# Designing a minibinder against MraZ

This site on the bacterial transcriptional regulator MraZ mixes aromatic and aliphatic side chains with charged and polar ones. A binder must cover the greasy surface without stranding polar groups away from water.

Target sequence: MGKPYFRGQSIHRLDAKGRLRIPTKFREVLQNHYTDALVITRMGECLLAYPPEEWEKIENKAREFSQVQPEHRAFMRYFISSAEECEFDNQGRILIPPFLREEANLTQDVLLAGVLTNFEIWNKSTWDAHIKLDKDSYQKIMEFMAGTGL

Starting binder, 93 residues: MLKELKRVAQNAIEKAKNEEELEEAAQEIKVLVKGVRRGLRKRGLLENEETREELKRVKQYIVHKMYYWALVHDSGLAVVLKNAGDILSEDDN

The predicted pose of the binder on its target:
């Protein structure tokens, strides 16, 4: 079975109600190979959008991590408990839940980035700052630490 | 400085291809977190509540990224559990 992938980057606009039109190319991946819906959750600076079938794999793996440790429970609340299934409307849009929009600081301009089995949803300005390779960041940290005398 | 720490830690975790490389990343990250915290304290910057809260969030993010790494690589939690306490620690040794 070939696995069609989410590939490419594109810029889109989030409307005032928090709806986002998913590009036809990404929608076709869902329609041809998955359930025609998305599960959206947070991870740091962006949102992750999964086909439901790919999300189920994530959930199954997370259950295997089970779980006496407080850090594991914190992660489960952070990542798994934040997930929401979003269905498409007649115009190919999803409504991104307000909590998730706040977590990723989503504004009018969003960038979608395909990363094979899922895609990412970014604030465009945050994305621009993120993709700059910055070896200077490591050096800045080293210089900052050097002022400690250790 | 906290943005640089977050970015460097994120990159180190994302580059790891296996548990050995994740352990190496975790060790580097622990050194950086402790050093940055110490540098902030010596400059009086930890007196600022906003700075303390941001550092806390960066540490939590780092641990969450390590858990995510384990999920997507179908890995156990040995490296994460070994290192999470030190990364989250509020002590600057």

All structures and binding outcomes here are computed predictions, not measurements. Replacements are always in the binder. Each mutant is built on and compared with the template, the best design so far, and is carried forward only if it improves on it.

## Q10->V/L71->R

Would Q10->V/L71->R help or hurt the predicted interaction?

Result: It hurts badly, leaving no reliable pose. Binder L71, on helix 3, normally nestles among target K61, A62, F65, F75 and F79, a mostly greasy pocket that probably resists arginine's charge. Valine also cannot keep binder Q10's hydrogen bond to target H130, so the blame is unresolved.

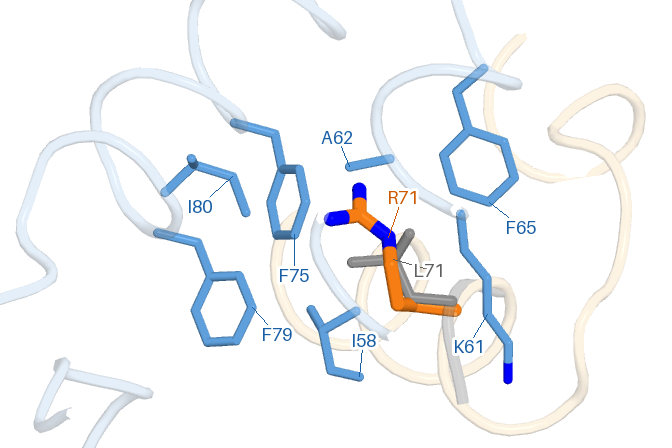
L71->R laid onto the template's pose near target F65, F75 and F79, with the old side chain gray, the new one orange and target residues blue. Only one of the repeated predictions is pictured each time, with dashes for its possible hydrogen bonds; the text goes by what most predictions agree on, which may be fewer bonds.

## Y67->R/L71->V/L77->Q

Does Y67->R/L71->V/L77->Q raise, lower or preserve predicted binding?

Result: It lowers it sharply, with no trustworthy pose. Binder Y67 ordinarily touches target E71, H72 and F75 and hydrogen-bonds to the H72 backbone, while binder L77 meets target F65. Removing the ring, shortening L71 and making position 77 polar may each weaken hydrophobic packing.

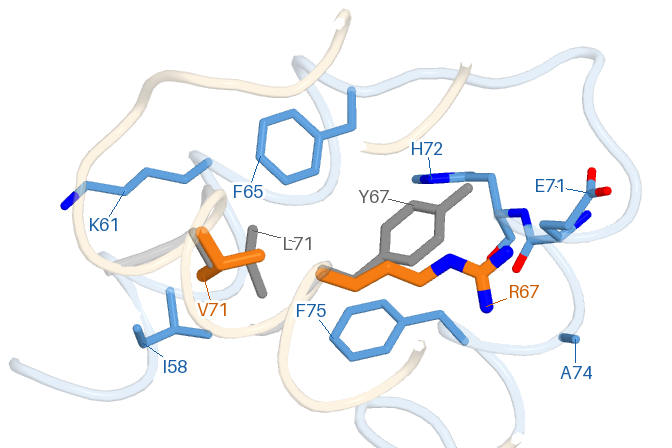
L71->V and Y67->R laid onto the template's pose near target F65, H72 and F75.

## M1->Y/L71->F

What does M1->Y/L71->F do to predicted binding?

Result: It impairs it severely, and the pose is uncertain. Binder M1 originally lies against target K140, I141 and F144. Phenylalanine keeps position 71 hydrophobic, so that pocket may select for shape too, although M1->Y could be responsible.

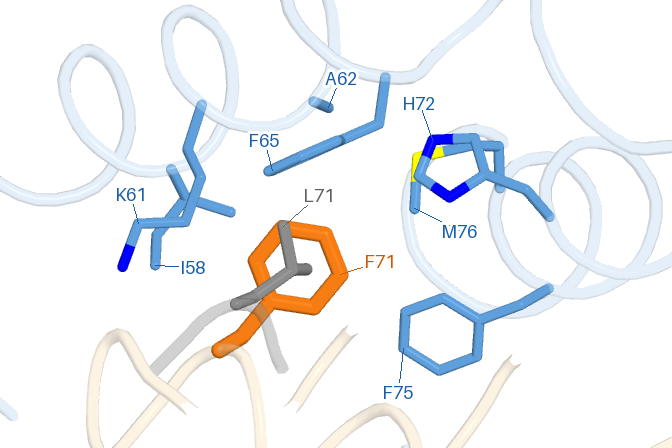
L71->F among target I58, F65 and F75.

## E28->Y/Y67->F

Is E28->Y/Y67->F predicted to bind worse than the template?

Result: Yes, far worse. Binder Y28, on helix 2, gains packing against target Y138, but F67 retains only target F75, losing E71 and H72. Binder Y68 also loses target Y50 and F79. The missing hydroxyl may unsettle helix 3, though its effect is not isolated.

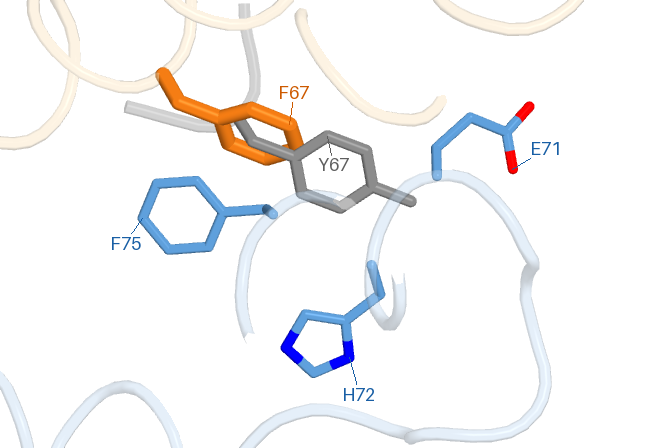
Y67->F beside target E71, H72 and F75.

## K42->L/Y67->K

True or false: K42->L/Y67->K weakens predicted binding?

Result: True, greatly, and no dependable pose emerges. Binder K42 has no consistent target contact to lose, which casts suspicion on Y67->K. Lysine probably cannot match the ring's fit against target H72 and F75.

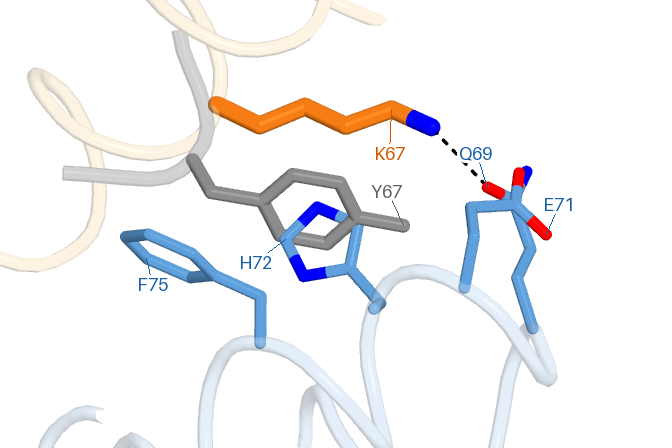
Y67->K near target E71, H72 and F75.

## E4->L/L81->D

Would E4->L/L81->D help or hurt in the model?

Result: It helps, and this mutant becomes the template. On helix 1, binder L4 keeps glutamate's contacts with target K140 and I141, plausibly suiting the isoleucine better. On helix 4, binder D81 touches target Q69 as leucine did, but offers a polar partner. Either could supply the gain.

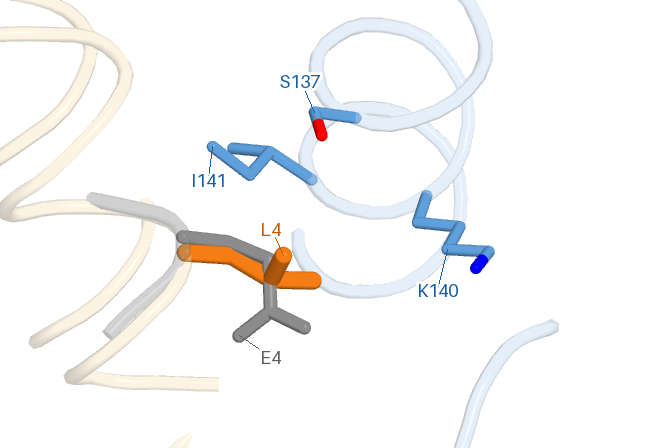
E4->L beside target S137, K140 and I141.

## K6->H/H64->F

Consider K6->H/H64->F. Does predicted binding rise, fall or hold?

Result: It rises, giving a new template. Binder F64 keeps histidine's contacts with target F75 and Y78 and adds A74, a nonpolar setting that should suit phenylalanine. Position 6 loses its salt bridge to target E45, while binder R7 now touches that residue. The added packing is a plausible, unisolated cause.

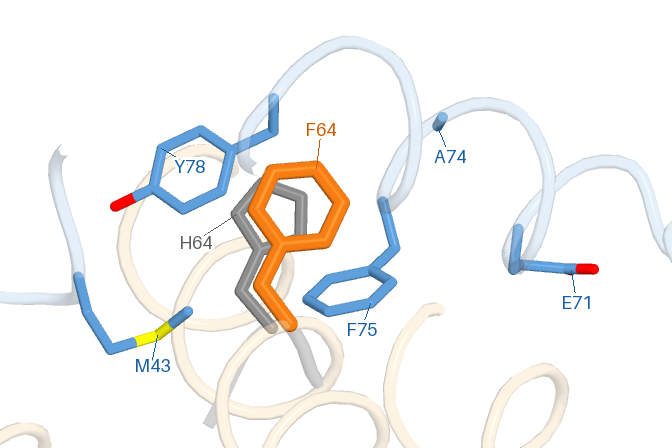
H64->F against target A74, F75 and Y78.

## L4->Y/R43->M

How does L4->Y/R43->M affect predicted binding?

Result: It leaves it about unchanged. Binder Y4 extends leucine's reach to target L133. Binder M43 still touches target F144 but lacks arginine's hydrogen bonds to the F144 and G149 backbone. Gain and loss may cancel.

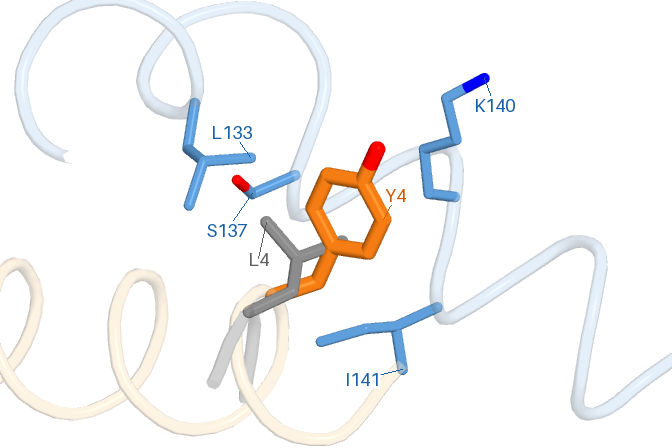
L4->Y beside target L133, S137, K140 and I141.

## N11->F/V31->E

Does N11->F/V31->E fare worse than the template in predicted binding?

Result: No, they are comparable. Binder F11 loses asparagine's contact with target L133, and binder position 31 only grazes target M145 with either side chain. Both positions seem peripheral.

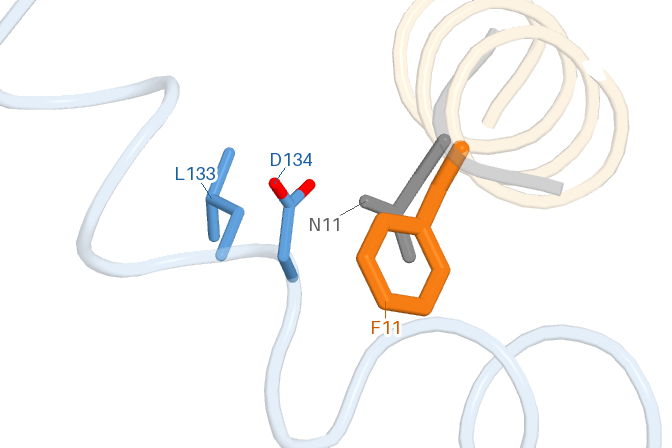
N11->F near target L133 and D134.

## V8->I/E28->Q

True or false: V8->I/E28->Q is a weaker predicted binder?

Result: False; it barely shifts. Binder I8 keeps target I141 and trades S137 for L133 and Y138. Binder Q28 loses glutamate's hydrogen bond to target Y138, but binder N11 supplies one, perhaps compensating.

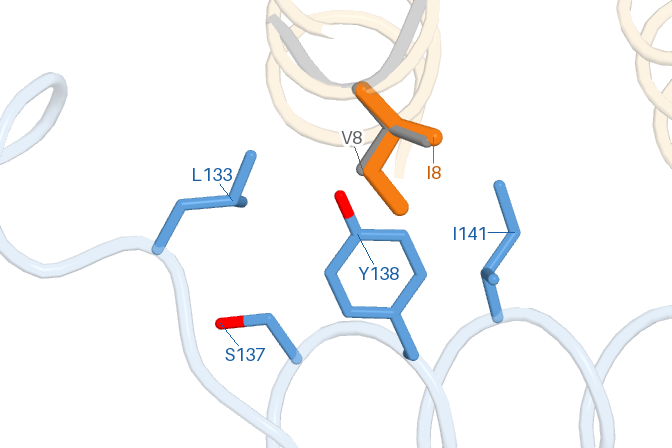
V8->I among target L133, Y138 and I141.

## Y61->E/Y68->H/S75->R

Would Y61->E/Y68->H/S75->R help or hurt the modelled interaction?

Result: It helps, and this mutant is the new template. Binder H68 keeps tyrosine's contacts with target M43, L48, F75 and F79 but drops the hydrogen bond to Y50. Binder E61 still touches target Y78, and loop position 75 still has no lasting contact. These changes do not explain the gain. Subtle reseating might, since binder L71 now reaches target I58 and binder D81 hydrogen-bonds to target H72.

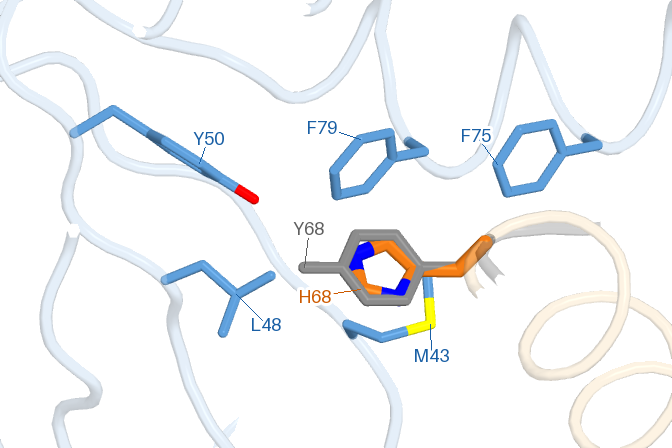
Y68->H among target M43, L48, Y50, F75 and F79.

## F64->W/D81->L

Does F64->W/D81->L raise, lower or preserve expected binding?

Result: It lowers it greatly. Binder W64 meets the same target A74, F75 and Y78, so its bulk finds no new partner. Binder L81 forfeits aspartate's hydrogen bonds to target Q69 and H72, and binder L77 loses H72 too. This loosening of helix 4 is the more visible suspect.

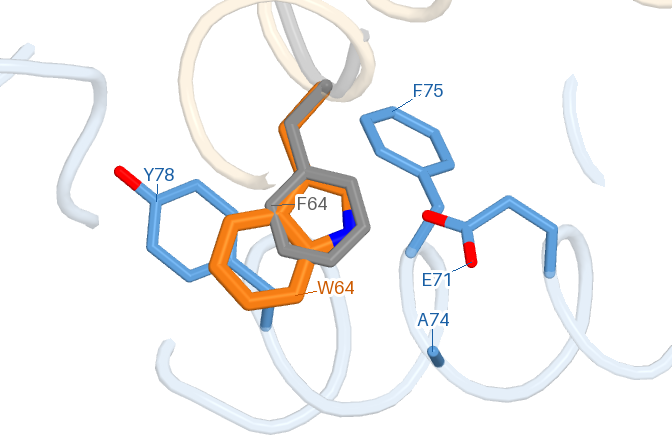
F64->W against target A74, F75 and Y78.

## K42->R/L77->P

What happens to predicted binding with K42->R/L77->P?

Result: It is essentially unchanged. Binder R42, unlike lysine, hydrogen-bonds to the backbone of target F144 and M145. Binder P77 keeps leucine's contacts with target F65 and H72 and adds E64. These extra contacts bring no clear benefit.

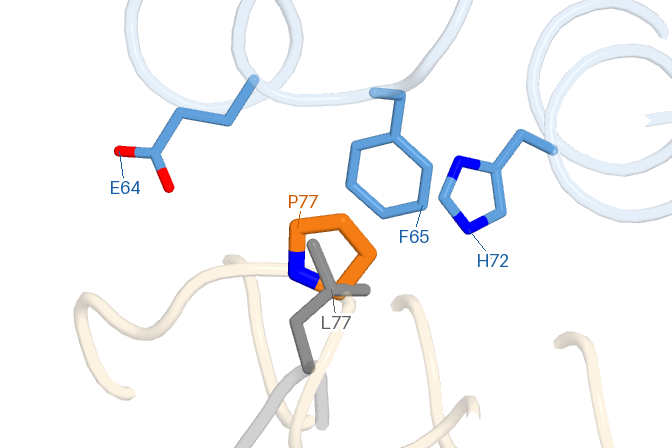
L77->P beside target E64, F65 and H72.

## L77->P/D91->K

Is L77->P/D91->K a worse predicted binder than the template?

Result: No, they are similar. Binder P77 makes the same contacts as in the previous mutant, and position 91 stays off the interface with either charge. Proline appears tolerated, probably because it sits near the start of helix 4 and still covers target F65.

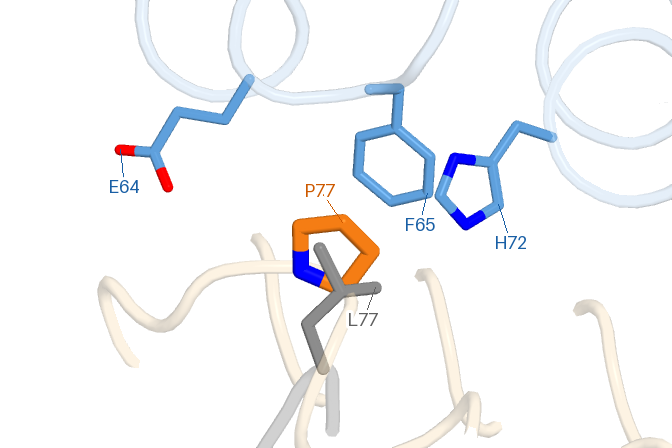
L77->P near target E64, F65 and H72.

## L4->F/R7->Q/D81->I

True or false: L4->F/R7->Q/D81->I weakens binding in the model?

Result: True, by a wide margin. Binder F4 keeps leucine's contacts with target S137, K140 and I141. Binder Q7 loses arginine's salt bridge to target E45, and binder I81 touches target Q69 but cannot hydrogen-bond to it or to H72. Since tyrosine was tolerated at position 4, the polar losses are the likelier causes.

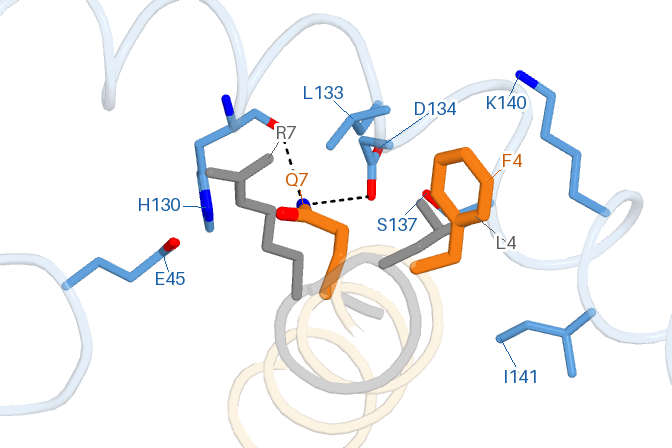
L4->F and R7->Q near target E45, L133, S137, K140 and I141.

## What MraZ wants from a binder

The best design carries E4->L/K6->H/Y61->E/H64->F/Y68->H/S75->R/L81->D. It is predicted to bind far better than the start, with a confidently modelled interface.

Final sequence: MLKLLHRVAQNAIEKAKNEEELEEAAQEIKVLVKGVRRGLRKRGLLENEETREELKRVKQEIVFKMYHWALVHDRGLAVVDKNAGDILSEDDN

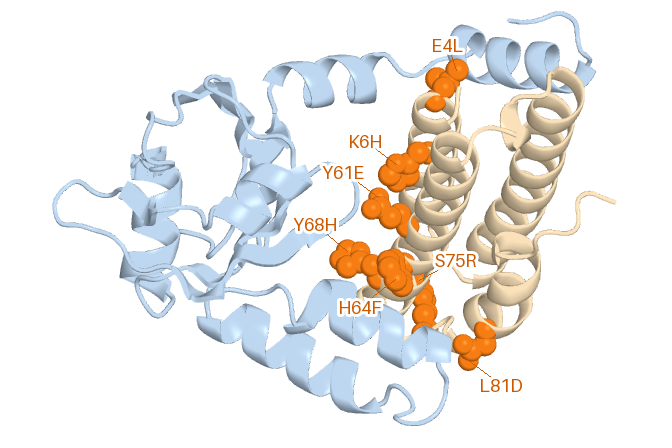
The final complex, with the target pale blue, the binder pale orange and side chains that differ from the start as orange spheres.

Every mutant combines replacements, so single-position preferences are inferences. The predictions favor a binder helix 3 that covers the aromatic patch around target F75: phenylalanine at 64, tyrosine at 67, a ring such as histidine at 68 and leucine at 71. Every mutant altering Y67 or L71 fares far worse, even with conservative replacements.

On the neighboring patch, they favor a hydrophobic residue at binder position 4 against target I141, with binder M1 and L40 covering target F144. Binder position 77 accepts leucine or proline against target F65.

Around these patches, they favor polar partners: binder R7 for target E45, and binder D81 for target Q69 and H72. Avoid charge at binder positions 67 and 71, a greasy residue at 81, and bulk added merely to make more contacts.